Nanobody designs against Zobellia phosphoribosylpyrophosphate synthetase

Target sequence, possibly a single domain of the enzyme: MNGEYAKHEKDAIDEFEKKGYTARYRYENDVLINLETHKNYKPVDITIIKEFRYEGMSNPDDLSILYIIETTDGSKGTFLMAYGPSADIDTATFFKDVPDENYHRE

Starting nanobody: QVQLVESGGGLVQAGGSLRLSCAASGSVSIILFAGWYRQAPGKQRELVAAINFDGIIYYADSVKGRFTLSRDNAKNTVYLQMNSLKPEDTAVYYCNVLDKGNYWGQGTQVTVSS

Predicted structure:
Amino acid sequence: MNGEYAKHEKDAIDEFEKKGYTARYRYENDVLINLETHKNYKPVDITIIKEFRYEGMSNPDDLSILYIIETTDGSKGTFLMAYGPSADIDTATFFKDVPDENYHRE
Amino acid sequence: QVQLVESGGGLVQAGGSLRLSCAASGSVSIILFAGWYRQAPGKQRELVAAINFDGIIYYADSVKGRFTLSRDNAKNTVYLQMNSLKPEDTAVYYCNVLDKGNYWGQGTQVTVSS
């Protein structure tokens, strides 16, 4: 895979952790939850700074997307999500509902 | 009850082109995720190209530069333009769409002769 499409997810996570993106999130019941602070976020509270796409390691049917996230309360972190046949539709819908203006394609 | 209708497959000589179409019924939206997968006899199904809600497209390395995925939201249809076809591209091609459920097309055969 060339560097134009995606980096290995571990390398990208490590790179952004060095930049302070250390928060971990879980999707549950229409919100994203910061696992350390337990704060809940709706899609409007989410800013996507960057995204990376990866082919699934154990199932080539899977497409995974690593989101680099900032939230309105100031948390910075990463979220890895599967797309394709193995995707959790509710989680994918959450990110679809993040406003277009909150997606930074930088 | 048919949710996705695939078309555009067929027999073509190496170097040729085909355009696959996947039209979703009005009850199924292609906006969240739509992708093309293929499976050759005796092989594992593989992802060929996919697009999600934000419009960013993934291509498998084996097709990059030769295949172009596009979608027409008004027609609720996703397309795969396949150029410079090789015998290795011979497979049944399947459309996959995520919406309120996980939907698959019936498959369309693409055969590339040398």

The site spanned a target helix (Ile89 to Lys96), strands bearing Glu51, Arg53, Leu63, Ile65 and Tyr83, and loops including Asp61, Gly84, Pro85 and Arg105. Numbering is sequential along each chain rather than by antibody convention. All complexes were modelled, so the binding outcomes are predictions, not measurements. Each design was made from and compared with the working design, the best so far, initially the starting nanobody.

1. Asp54 to Met in CDR2, with Asp99 to Gln and Asn102 to Leu in CDR3, was predicted to impair binding severely. No reliable pose emerged. Asp54 had formed salt bridges with target Arg53 and Arg105, Asn102 had hydrogen-bonded to the target's Pro85 backbone, and Asp99 had grazed its Ile89. Replacing polar partners with hydrophobic ones may have been costly.

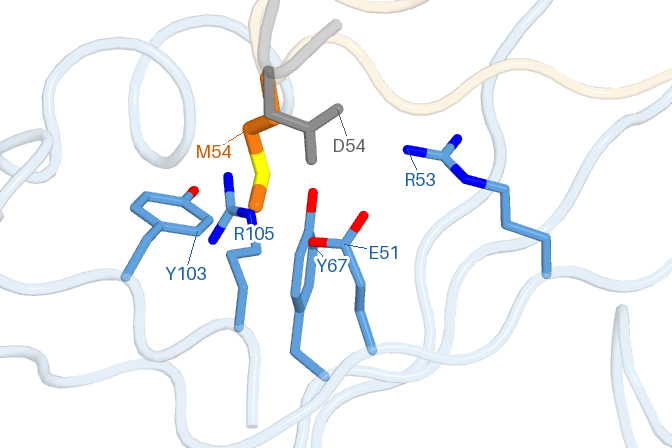
Asp54 to Met, overlaid on the earlier pose near target Glu51, Arg53 and Arg105, with the old side chain gray, the new orange and target residues blue. Only one of the repeated predictions is pictured each time, with dashes for its possible hydrogen bonds; the discussion ignores those that don't recur across predictions.

2. With Ile31 to Pro in CDR1 and Phe53 to Glu and Tyr58 to Thr in CDR2, the design ranked far lower. Its placement was uncertain. Phe53 had rested against target Phe95, Lys96 and Tyr103, while Tyr58 had touched target Leu63 and hydrogen-bonded to Glu55. Losing both rings plausibly mattered, though proline might also have distorted CDR1.

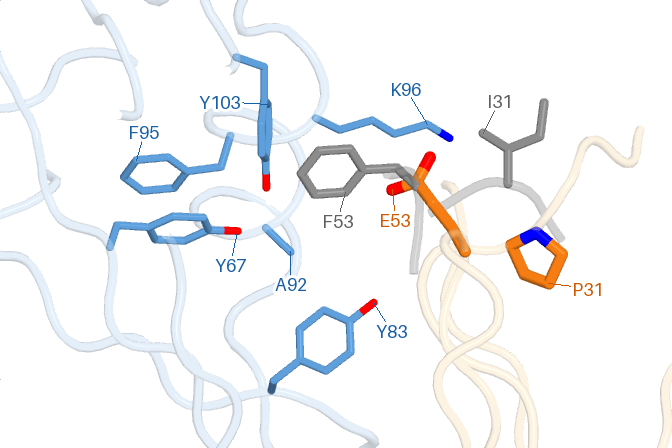
Phe53 to Glu and Ile31 to Pro, with target Phe95, Lys96 and Tyr103.

3. Leu32 to Val in CDR1, Tyr58 to Arg and Leu98 to Glu in CDR3 were predicted to weaken binding greatly. Again the pose was unresolved. Leu32 had met target Ala92 and Lys96, and Leu98 target Ile89, so shortening one and charging the other probably compromised packing on the helix. The contribution of Arg58 could not be separated.

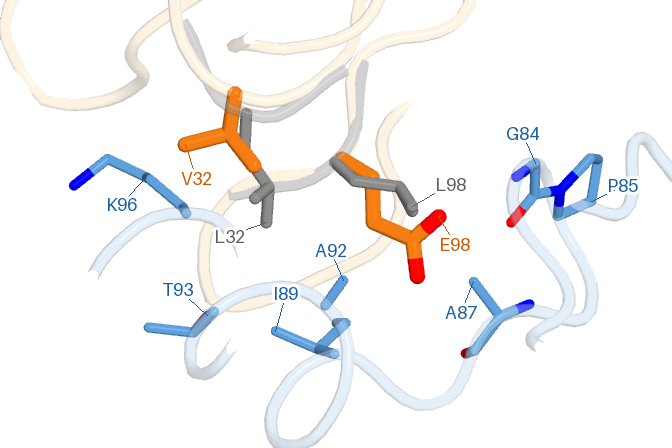
Leu98 to Glu and Leu32 to Val, overlaid on the earlier pose beside target Ile89, Ala92 and Lys96.

4. After Asn52 to Ile in CDR2 and Lys100 to Glu in CDR3, the modelled interface improved. Asn52 had scarcely reached the target, whereas isoleucine packed against its Leu63, Ile65 and Tyr83. Position 100 only brushed target Ile89 either way, and the nanobody's Asp54 lost its bridge to Arg53. Better hydrophobic coverage was a likely explanation, though neither edit was tested alone. Both entered the working design.

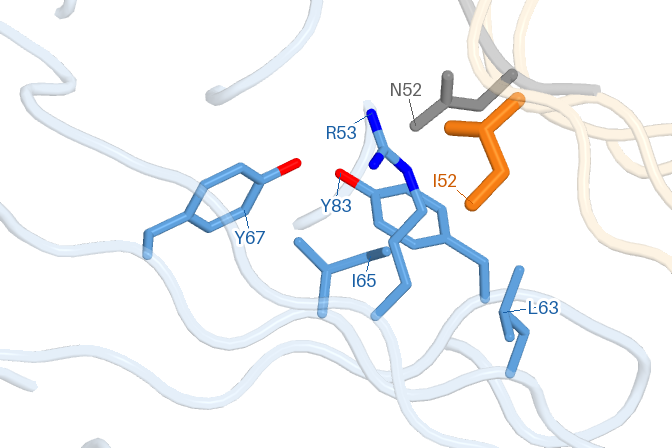
Asn52 to Ile, with target Leu63, Ile65 and Tyr83.

5. Phe53 to Leu ranked lower. The ring had spanned target Tyr83, Phe95 and Lys96, but leucine retained only Lys96. Hydrophobicity alone was apparently insufficient where a broad ring could reach two aromatic neighbours.

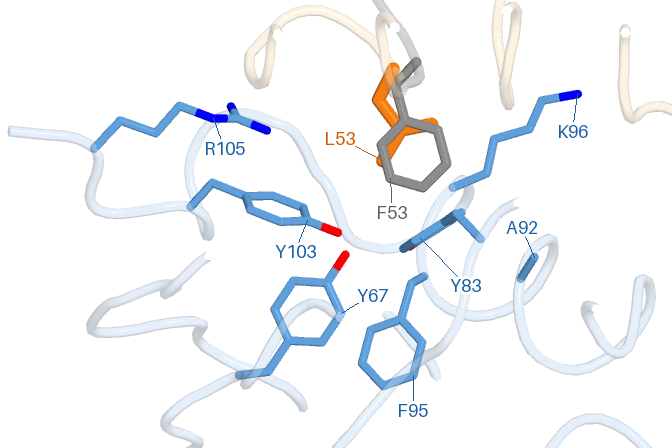
Phe53 to Leu, with target Tyr83, Phe95 and Lys96.

6. Pairing Phe53 to Gly with Leu98 to Ile was predicted to impair binding sharply. The model gave no dependable pose. Glycine removed the side chain that had covered target Tyr83, Phe95 and Lys96, a loss consistent with design 5. Altered branching beside target Ile89 may have contributed.

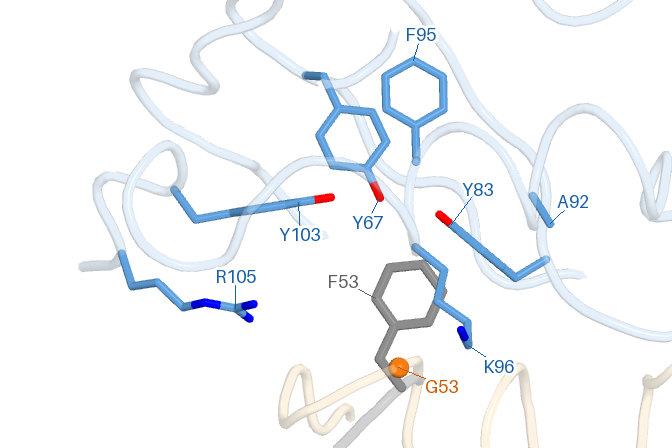
Phe53 to Gly, with target Tyr83, Phe95 and Lys96.

7. Asn102 to Ser was predicted to strengthen binding. Like asparagine, serine lay against target Pro85 and hydrogen-bonded to its backbone. Elsewhere, the nanobody's Asp54 gained a salt bridge to target Arg105 but approached Glu51, and its Ile52 lost Leu63. These mixed changes did not clearly explain the gain, although a smaller polar group may have fitted more easily. Ser102 was carried forward.

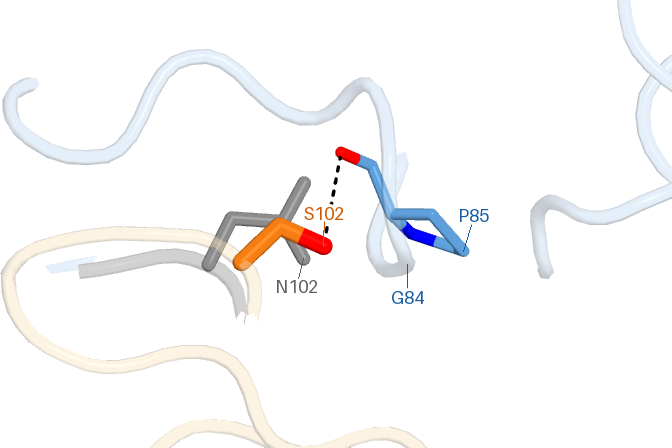
Asn102 to Ser, with target Gly84 and Pro85.

8. The modelled interface deteriorated markedly with Phe33 to Leu in CDR1 and Ile52 to Val. Leu33 kept target Tyr83 but lost Gly84, while Val52 kept Tyr83 and added Ile65. A flat ring may have suited the exposed backbone at glycine better, but both side chains shrank together.

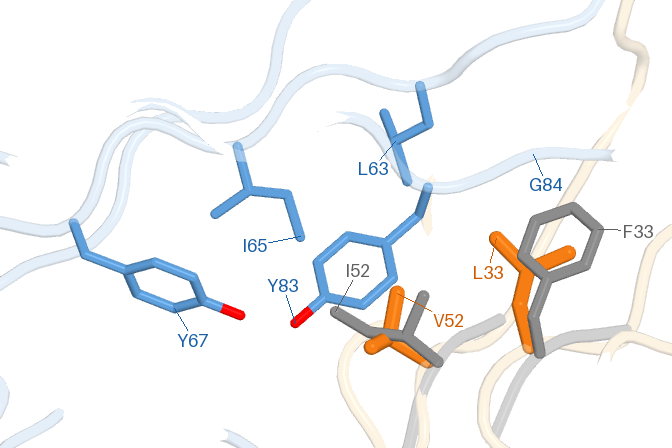
Ile52 to Val and Phe33 to Leu, with target Ile65, Tyr83 and Gly84.

9. Asp54 to Asn left predicted binding essentially unchanged. Aspartate had bridged to target Arg105 while sitting near the like-charged Glu51, and asparagine barely reached either. Attraction and repulsion may have roughly cancelled. The working design kept Asp54.

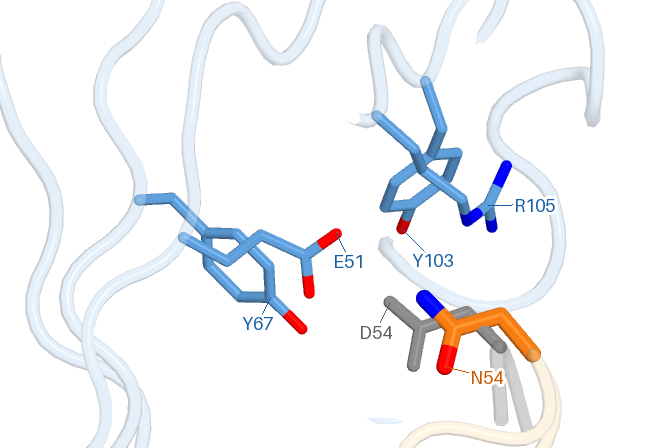
Asp54 to Asn, with target Glu51 and Arg105.

10. Gly55 to Ala and Ile56 to Ser in CDR2, together with Asp99 to Ser, were predicted to improve binding. Ala55 reached target Arg105, where glycine had made no stable contact. Ser56 hydrogen-bonded to target Glu51, plausibly a better partner for a carboxylate than isoleucine had been. Position 99 remained peripheral. The nanobody's Phe33, Leu47 and Ile52 also gained contact with target Leu63, while its Asp54 lost both charge interactions. All three edits joined the working design, their individual shares unknown.

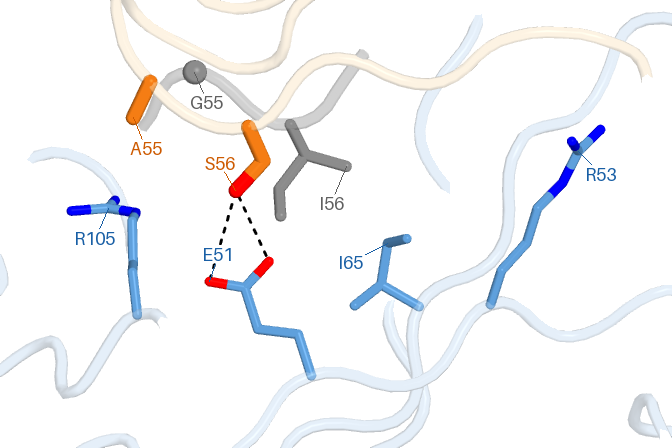
Ile56 to Ser and Gly55 to Ala, with target Glu51 and Arg105.

11. Ile30 to Asn and Leu32 to Phe in CDR1, plus Tyr59 to Met in CDR2, ranked much lower. Position 30 lost target Lys96, Phe32 exchanged target Ala92 for Thr93, and the backbone hydrogen bond from position 59 to target Arg53 disappeared. The nanobody's Tyr58 also lost packing on the strands, suggesting that both loops sat less well.

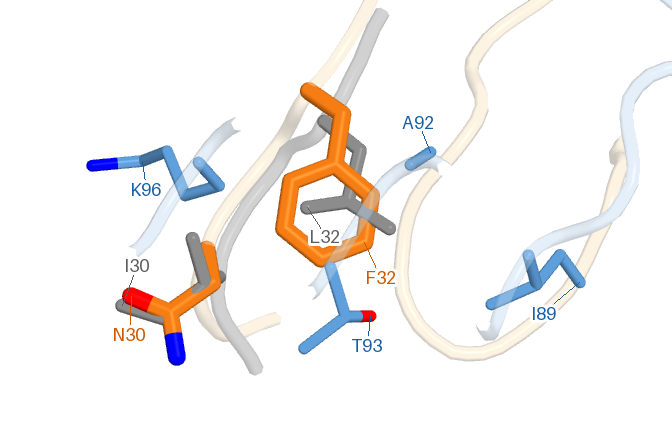
Leu32 to Phe and Ile30 to Asn, with target Ala92, Thr93 and Lys96.

12. Leu32 to Trp was predicted to weaken binding. Tryptophan kept target Ala92 and Lys96 and added Ile89 and Thr93, but the pose shifted. The nanobody's Ile52 left target Leu63 and Tyr83, and its Phe53 left Phe95. Extra bulk on the helix seemed to come at the expense of CDR2 packing.

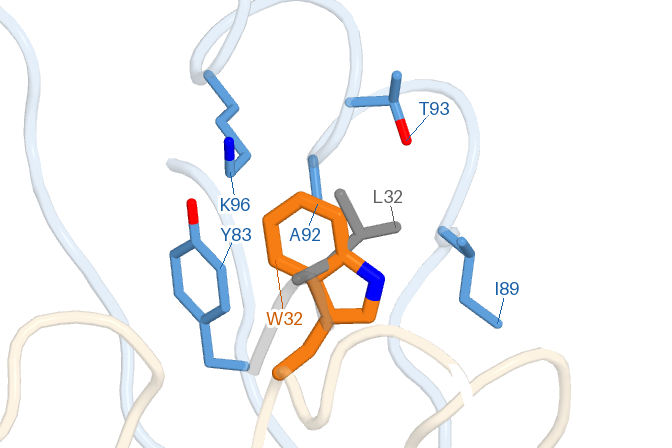
Leu32 to Trp, with target Ile89, Ala92, Thr93 and Lys96.

13. Phe33 to His with Ser99 back to Asp made the modelled interface deteriorate substantially. Histidine held target Gly84 but lost Leu63 and Tyr83, while position 99 still only skimmed Ile89. A smaller, more polar ring probably suited this hydrophobic patch poorly, though the restored charge could also have mattered.

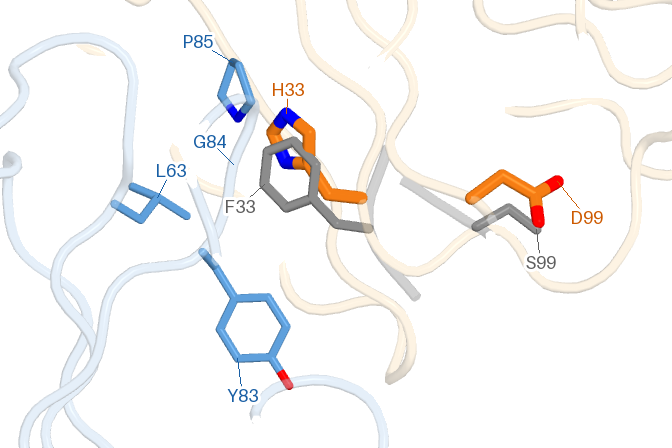
Phe33 to His and Ser99 to Asp, with target Leu63, Tyr83 and Gly84.

14. Leu98 to Phe, on its own, was predicted to impair binding strongly. The ring retained target Ile89 and added Ala87. However, the nanobody's Phe33, Tyr58 and Tyr59 lost their respective contacts with target Leu63, Ile65 and Arg53. The larger side chain may have levered the nanobody away from the strands.

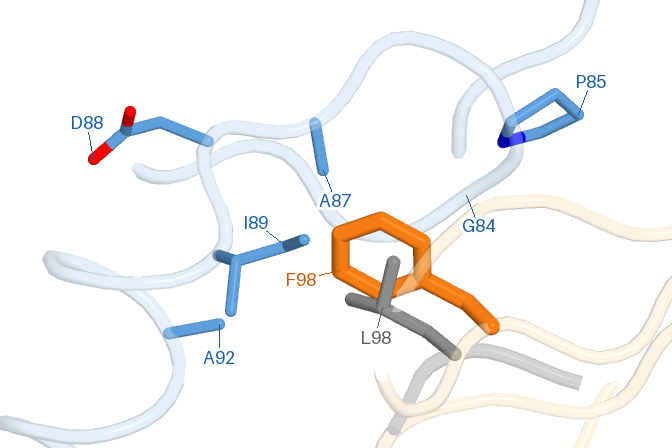
Leu98 to Phe, with target Ala87 and Ile89.

15. Combining Phe33 to Tyr and Ile52 to Phe gave a far lower ranking. Phe52 touched the same target residues as isoleucine had, but Tyr33 lost Leu63. The pose moved, and the nanobody's Ala55 and Ser56 parted from target Arg105 and Glu51. Enlarging two residues on the same patch likely crowded it.

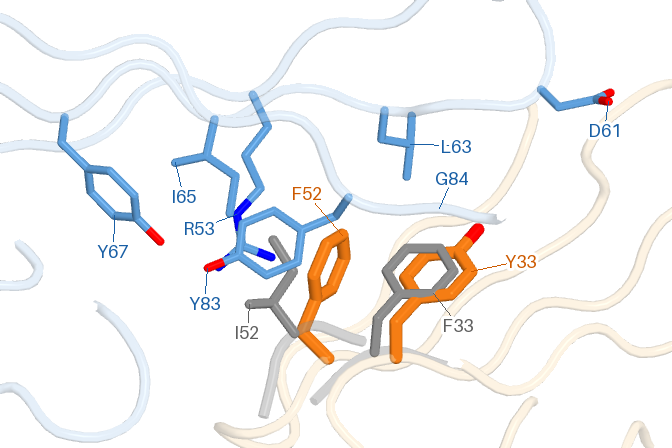
Ile52 to Phe and Phe33 to Tyr, with target Leu63, Ile65 and Tyr83.

16. Leu98 to Phe, now with Ser99 to Asn, was predicted to weaken binding considerably. Phe98 again added target Ala87, and Asn99 stayed marginal. The nanobody's Ser102 lost its hydrogen bond to Pro85, and its Leu32 and Phe33 lost target Ala92 and Leu63. Given design 14, the ring was probably enough to cause the decline.

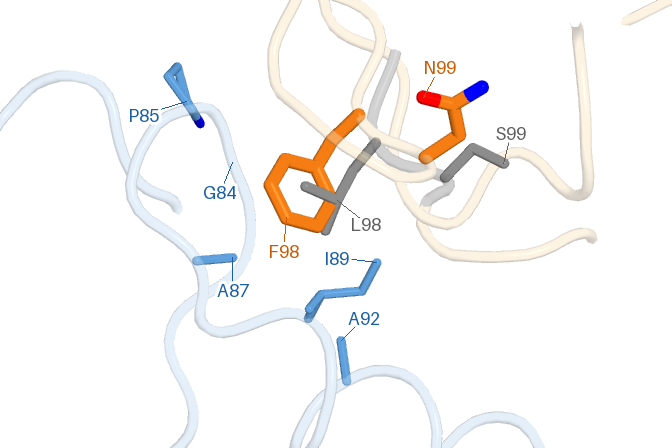
Leu98 to Phe and Ser99 to Asn, with target Pro85, Ala87 and Ile89.

17. With Leu32 to Ala, Ser56 to Arg and CDR3's Asn96 to Phe, the modelled interface deteriorated steeply. Ala32 gave up target Ala92 and Lys96. Arg56 formed a salt bridge with target Glu51 but came close to the like-charged Arg105. Phe96 added target Gly84 to its Pro85 contact, while the nanobody's Ser102 stopped packing there. Lost helix packing and charge repulsion may have outweighed the new contacts.

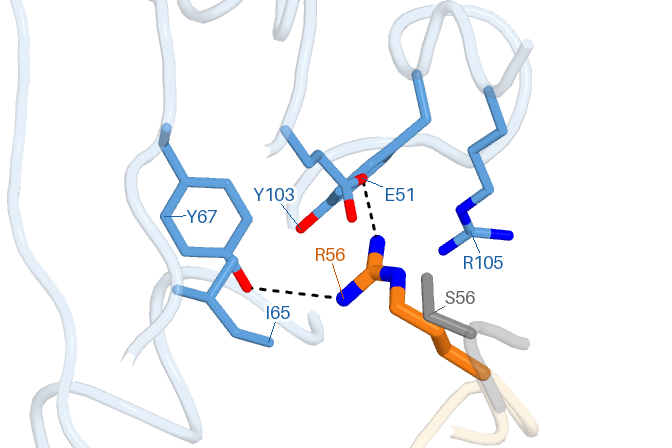
Ser56 to Arg, with target Glu51 and Arg105.

Design 10 was the best overall, ranking far above the start with a confidently predicted interface. It carried Ile52, Ala55, Ser56, Ser99, Glu100 and Ser102.

Final nanobody: QVQLVESGGGLVQAGGSLRLSCAASGSVSIILFAGWYRQAPGKQRELVAAIIFDASIYYADSVKGRFTLSRDNAKNTVYLQMNSLKPEDTAVYYCNVLSEGSYWGQGTQVTVSS

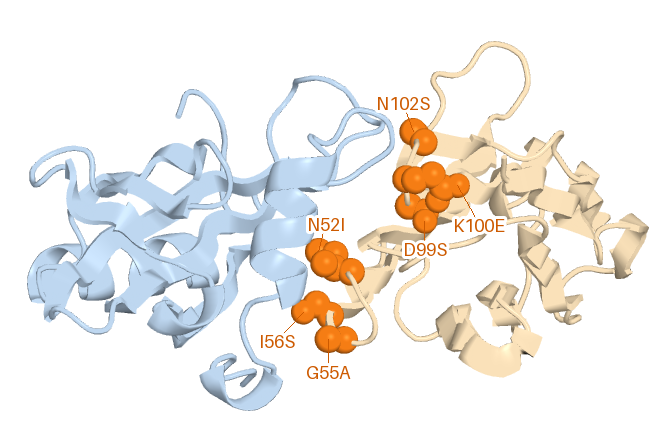
The final complex, with the target pale blue, the nanobody pale orange and side chains differing from the start as orange spheres.

The predictions favored closely sized hydrophobic side chains: nanobody Phe33 and Ile52 over target Leu63 and Tyr83, Phe53 against target Phe95 and Lys96, and leucines at 32 and 98 along the helix. Around these, they favored a small polar residue at 102 beside target Pro85 and, as part of a combined edit, alanine at 55 near Arg105 and serine at 56 near Glu51. Charge at nanobody position 54 appeared dispensable. Its Tyr58 lay across the strands, while framework Tyr37, Arg45 and Trp104, never edited, held target Asp61 and Pro85.

The predictions argued against removing the ring at 53 or placing large aromatics at 32 or 98, where added local contacts came with losses elsewhere. Less conclusively, because other edits accompanied them, they disfavored shrinking Leu32, replacing Phe33, resizing Ile52 and putting a positive charge at 56 near target Arg105.